An exposed β-strand edge beside a helix poses a twofold chemical problem: its backbone needs hydrogen-bond partners, while the hydrocarbon side chains around it need shelter from water. Such a site occurs on the target here, a nucleotidyl transferase domain-containing protein from Nitrososphaerota. All structures and binding outcomes described are computational predictions rather than measurements.

Target sequence: MQYSIEKTPLGTAGAIKKALKKISGKSFIVINGDIITNLNLKKITNKPNCIAAIELRTKFGTMKINKNKIVRFNEKTDVENIWMNPGVYHLDASIGKILPRKGSLEGLIFPKLVKKNLLSTIKFKNVLWHSIDSHKDIEICSNDMKSKKYSKYFKK

Starting 64-residue minibinder: MVELYFLEDTEPEFKERITKLVKELVEKYGKVDVAVFDKGKKGKTVAIIVKDPEIGADVIIILN

The binder's third strand pairs with the target backbone at Ile29, Ile31 and Gly33, and its second strand lies against the target helix bearing Ala19 and Lys22. Every mutation is in the binder, and each variant is built on and compared with the running best, initially this design.

The first variant changes proline 12 to glutamate, valine 34 to asparagine and alanine 57 to glutamate. Helical Pro12 has no lasting contact, while the loop residues Val34 and Ala57 touch target Asn38 and Ile29, respectively. Predicted affinity rises, making this the running best. Glu57 hydrogen-bonds to target Ser27 and His90, Asn34 adds target Phe154, and Glu12 stays free. The longer reach at 57 may help, although no mutation is isolated.

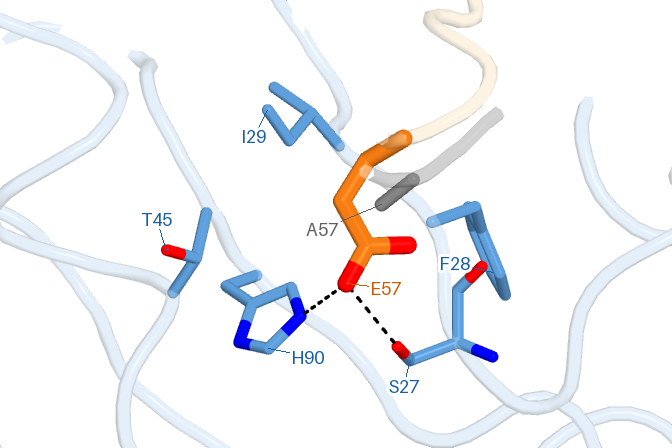
Alanine 57 to glutamate near target Ser27, Ile29, Thr45 and His90, with the old side chain gray, the new one orange and target residues blue. Only one of the repeated predictions is pictured each time, with dashes for its possible hydrogen bonds; the discussion ignores those that don't recur across predictions.

Threonine then replaces valine 46, a second-strand residue with no persistent target contact. The result is a predicted gain, and the mutation is kept. Thr46 only grazes target Ala15, but binder Asn34 acquires a hydrogen bond to the backbone of target Thr37, so the benefit may be indirect.

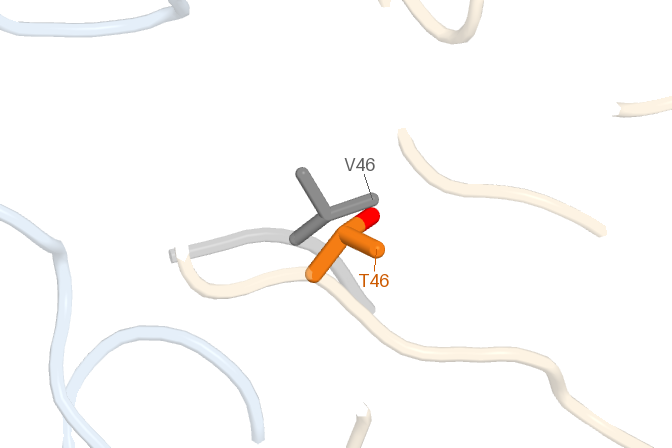
Valine 46 to threonine, with no target residue close enough to draw.

Next, phenylalanine 6 goes to histidine, alanine 35 to glutamate and valine 36 to methionine. First-strand Phe6 brushes target Lys22; in a loop, Ala35 skims target Gly33 and Ile35, and Val36 rests against target Asp34, Ile35, Ile36 and Cys141. Predicted affinity falls sharply, and the variant is discarded. It cannot be placed reliably on the target, so no contacts identify the cause.

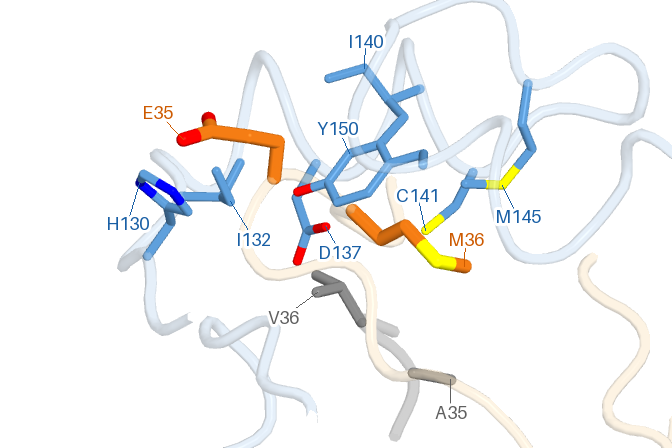
Valine 36 to methionine and alanine 35 to glutamate, overlaid on the earlier pose near target Ile132, Cys141 and Met145.

Another variant combines leucine 21 to asparagine, glycine 40 to lysine and lysine 51 to aspartate. Helical Leu21 touches target Phe154, the loop's Gly40 has no regular partner, and second-strand Lys51 hydrogen-bonds to the backbone of target Lys22. A large predicted loss rules it out. The binding geometry is again uncertain, though aspartate could not donate the bond that Lys51 supplies.

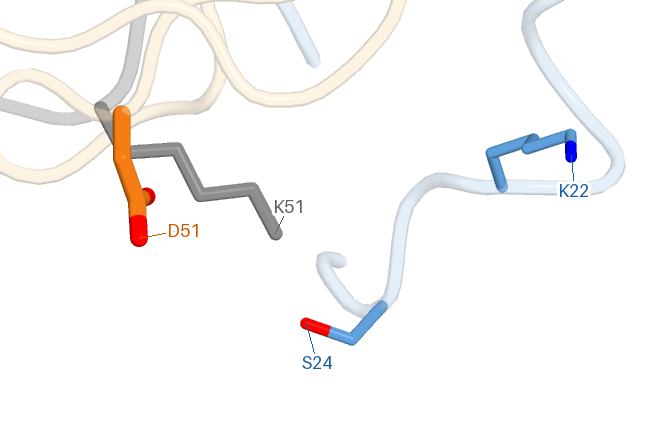
Lysine 51 to aspartate beside target Lys22 and Ser24.

Lysine 42, a loop residue that stays clear of the target, is mutated alone to tyrosine. Predicted affinity falls, leaving the running best unchanged. Tyr42 finds no partner either, but the binder moves and its Thr45 loses contact with target Leu10 and Gly11. The ring may alter the loop's preferred shape.

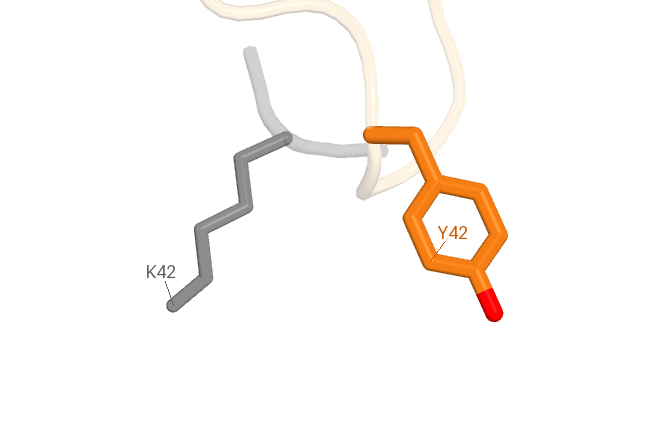
Lysine 42 to tyrosine, with the old binder overlaid on the new pose and no target residue in range.

In the same loop, glycine 40 and lysine 41 both go to proline, and lysine 42 to aspartate. None has a stable target contact. This brings a predicted gain, and all are carried forward. The new residues also stay off the target, and Thr45 again loses its hydrogen bond to target Gly11, which therefore seems dispensable. Contacts do not explain the gain; the prolines may stiffen the loop.

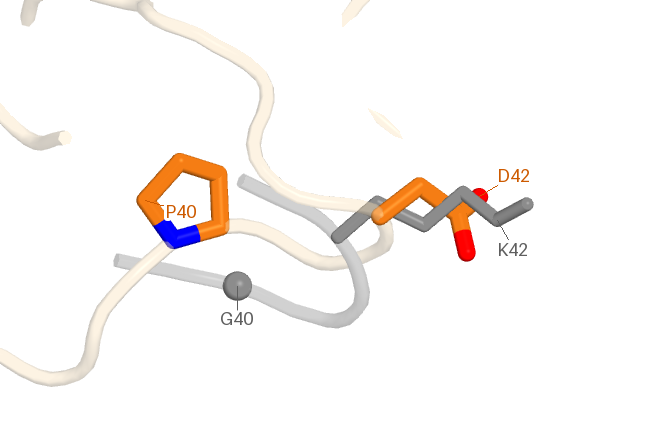
Lysine 42 to aspartate and glycine 40 to proline, with the old binder overlaid on the new pose and no target residue in range.

On the third strand, valine 59, which covers target Ile29 and Ile31, is shortened to alanine. Predicted affinity is essentially unchanged, and valine stays. Ala59 just reaches target Ile29, while binder Phe37 gains contact with target Gly33. The bulk of valine appears unnecessary here.

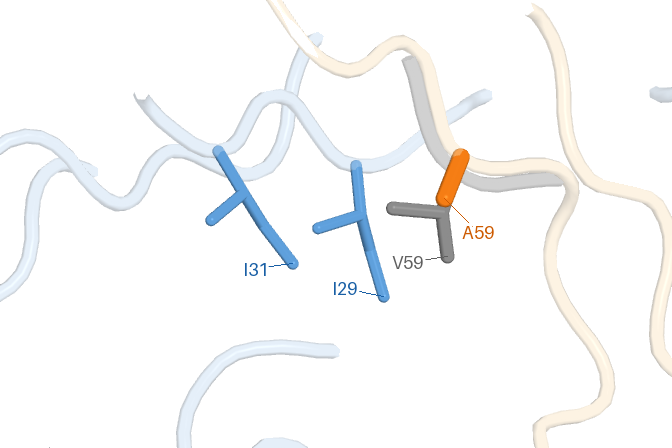
Valine 59 to alanine opposite target Ile29 and Ile31.

The following mutation is aspartate 33 to leucine, at a loop position touching target Leu41. The predicted loss is large, so aspartate remains. Leu33 adds target Ile31 and Thr37, pairing with the latter's backbone, but the binder shifts and its Tyr5 and Leu7 leave the target helix. A locally attractive hydrophobic contact seems to pull the wider interface out of position.

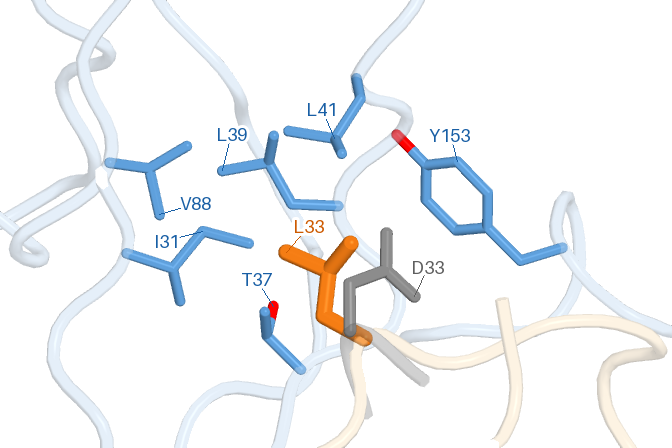
Aspartate 33 to leucine near target Ile31, Thr37 and Leu41.

Valine 36, now lying against target Ile36 and Ile132, is enlarged to tyrosine. Predicted affinity holds level, and the running best stands. Tyr36 keeps both partners and adds target Asp34, while binder Asn34 loses its bond to target Thr37. There appears to be room for a ring, without net benefit.

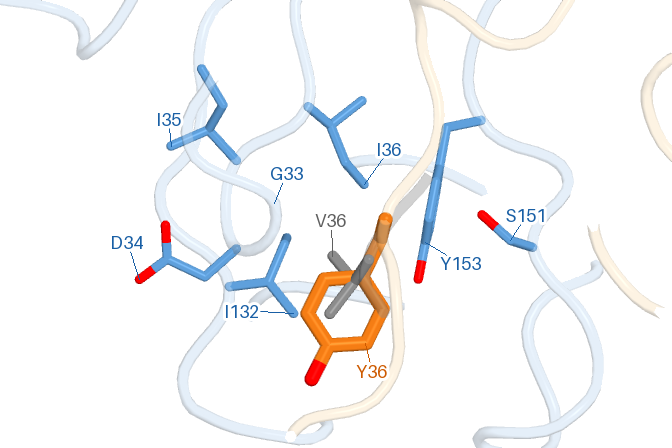
Valine 36 to tyrosine near target Asp34, Ile36 and Ile132.

Leucine 7 to aspartate, valine 36 to isoleucine and isoleucine 62 to serine are then tested together. The loop's Leu7 contacts target Lys18 and Ala19, Val36 meets target Ile36 and Ile132, and third-strand Ile62 covers target Ile16 and Val30. Predicted affinity drops steeply, and none is retained. The binder repositions: Asp7 disengages, Ile36 keeps only target Ile36, and Ser62 preserves backbone pairing without the side-chain packing. Lost hydrophobic cover at 7 and 62 is a plausible cause.

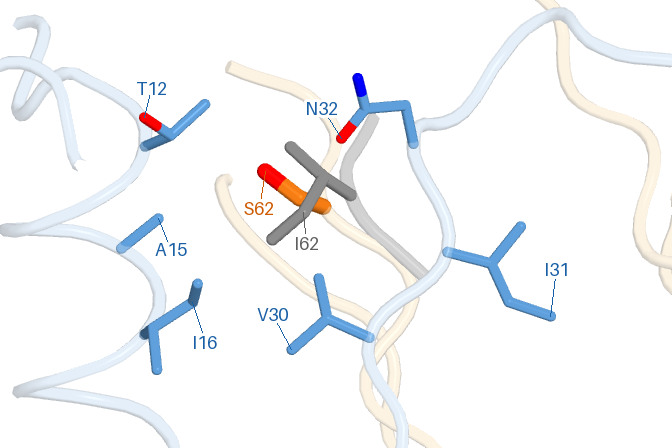
Isoleucine 62 to serine near target Ile16, Val30 and Ile31.

The next variant pairs isoleucine 49 to valine with glutamate 57 to lysine. Second-strand Ile49 sits against target Ala19 and Lys22; Glu57 hydrogen-bonds to target Ser27 and His90. With a predicted gain, this becomes the running best. Val49 keeps both neighbors, and Lys57 bonds to target Ser27 while lying along Ile29, Thr45 and His90. Binder Leu7 and Ala47 now reach target Ala15, so the smaller valine may let the helix nestle closer, though either mutation could be responsible.

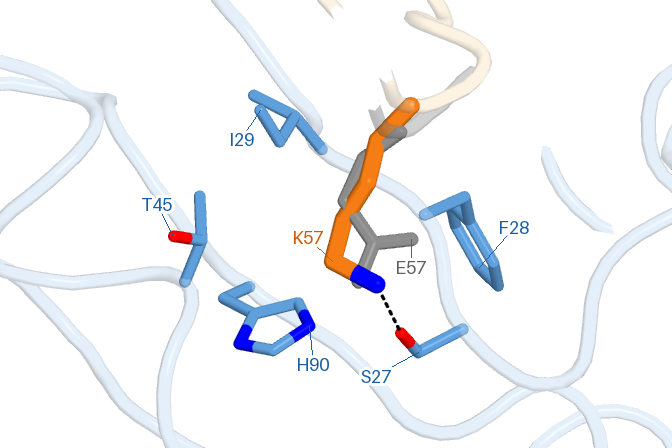
Glutamate 57 to lysine near target Ser27, Ile29, Thr45 and His90.

Asparagine 34 and the nearby phenylalanine 37 are each changed to valine. Asn34 hydrogen-bonds to the backbone of target Ile35 and Thr37, and Phe37 pairs backbone to backbone with target Gly33. A large predicted loss follows, and the variant is dropped. Val34 touches target Ile36, Thr37 and Phe154, and Val37 still meets Gly33, but those hydrogen bonds disappear. Nonpolar contact seems a poor substitute for them, consistent with the earlier gain that included Asn34.

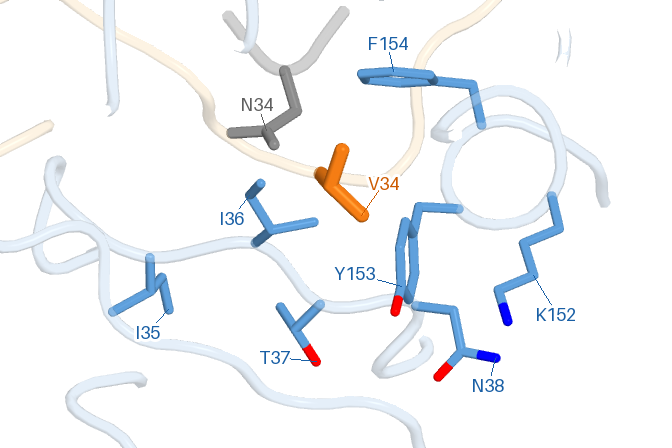
Asparagine 34 to valine near target Ile35, Ile36, Thr37 and Phe154.

A further variant takes leucine 7 to phenylalanine, alanine 47 to isoleucine and isoleucine 61 to methionine. Leu7 spans target Ala15, Lys18 and Ala19, second-strand Ala47 meets Ala15, and third-strand Ile61 lightly contacts target Ile31 through Gly33. Predicted affinity is far lower, so the running best is kept. Phe7 slides toward target Lys21 and Lys22, Ile47 retains Ala15, and Met61 rests on target Ile31. The binder is displaced, losing Phe37's backbone bond, perhaps because added bulk crowds the helix.

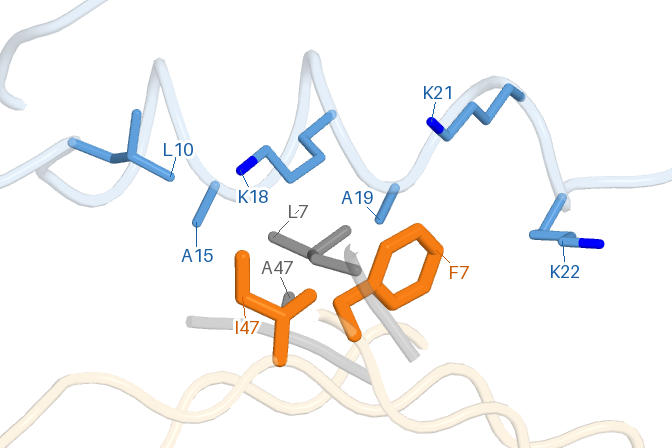
Leucine 7 to phenylalanine and alanine 47 to isoleucine beside target Ala15, Lys18, Ala19 and Lys22.

Along the third strand, valine 59 goes to leucine, isoleucine 60 to phenylalanine and isoleucine 61 to valine. Val59 covers target Ile29 and Ile31, Ile60 nests among target Ile16, Ala19, Ile23 and Phe28, and Ile61 has only glancing contacts. The outcome is a predicted loss, and the set is rejected. Leu59 keeps its partners, Val61 meets target Ile31, and Phe60 trades target Ile23 for Leu20 and Val30 with backbone pairing intact. Contacts offer no clear explanation, although the ring may fit less comfortably.

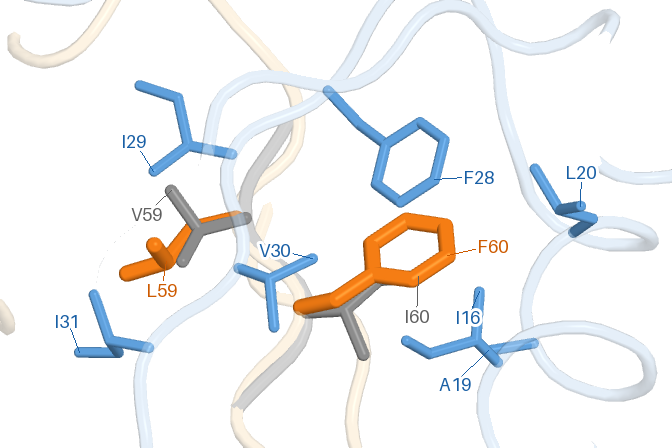
Isoleucine 60 to phenylalanine and valine 59 to leucine near target Ile16, Leu20, Phe28 and Ile29.

Tyrosine 5 to methionine is combined with tyrosine 29 to glutamine. First-strand Tyr5 leans on target Lys22, whereas helical Tyr29 now has no lasting contact. Predicted affinity declines, and both tyrosines stay. Met5 still touches target Lys22 and Gln29 remains free, but binder Leu7, Asn34 and Lys57 each lose a neighbor. The rings may help hold the binder's shape.

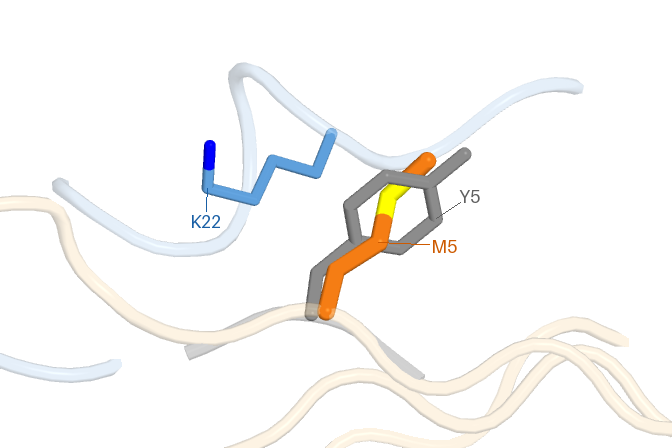
Tyrosine 5 to methionine beside target Lys22.

Lysine 28 to asparagine accompanies leucine 63 to aspartate. Helical Lys28 stays off the target, and third-strand Leu63 only brushes target Gly33. The predicted loss is severe, and neither is adopted. Asn28 grazes target Lys155, Asp63 has no partner, and binder Lys39 loses its salt bridge to target Asp133. The added negative charge may be unwelcome near that acidic residue, but this remains untested alone.

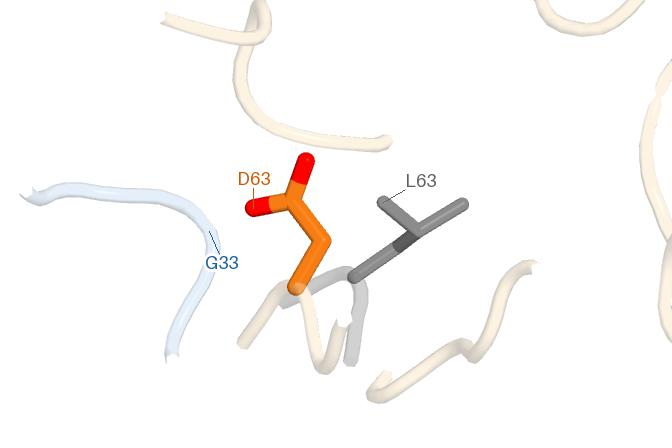
Leucine 63 to aspartate beside target Gly33.

The overall best is thus the variant that introduces Val49 and Lys57, also carrying Glu12, Asn34, Pro40, Pro41, Asp42 and Thr46. Its predicted affinity is far above the starting design's, and its interface is modelled with confidence.

Final binder sequence: MVELYFLEDTEEEFKERITKLVKELVEKYGKVDNAVFDKPPDGKTTAIVVKDPEIGKDVIIILN

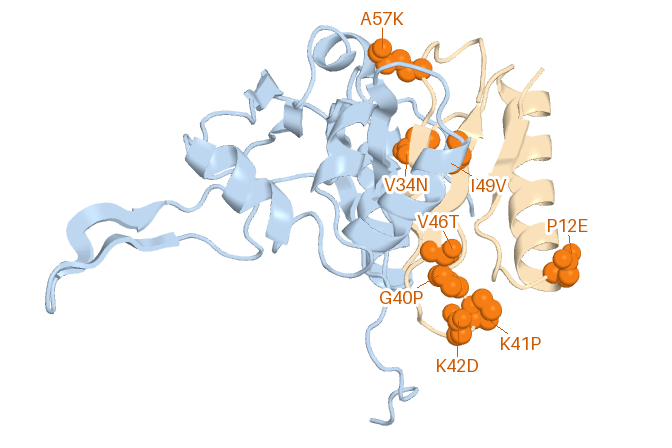
The final complex, with the target pale blue, the binder pale orange and side chains that differ from the start as orange spheres.

The predictions favor a binder whose Asp58, Ile60 and Ile62 pair with the target backbone at Ile29, Ile31 and Gly33, with branched aliphatic side chains at 60 and 62 covering target Ile16 and its neighbors. Against the target helix, they favor modest nonpolar residues, namely Leu7, Ala47 and Val49, with Tyr5 beside target Lys22. Polar anchors surround this core: binder Asn34 bonds to the backbone of target Ile35 and Thr37, Lys39 to target Asp34 and Asp133, Lys51 to target Lys22 and Ser24, and the long Lys57 to target Ser27. Position 36 accepts valine or tyrosine, position 59 valine or alanine, and the Pro40–Pro41–Asp42 loop is preferred despite making no contact. The predictions disfavor leucine at 33 and tyrosine at 42. Less certainly, because these mutations come in groups, they advise against extra bulk facing the helix, polar replacements at 7, 62 or 63, and giving up the hydrogen-bond donors at 34 and 51.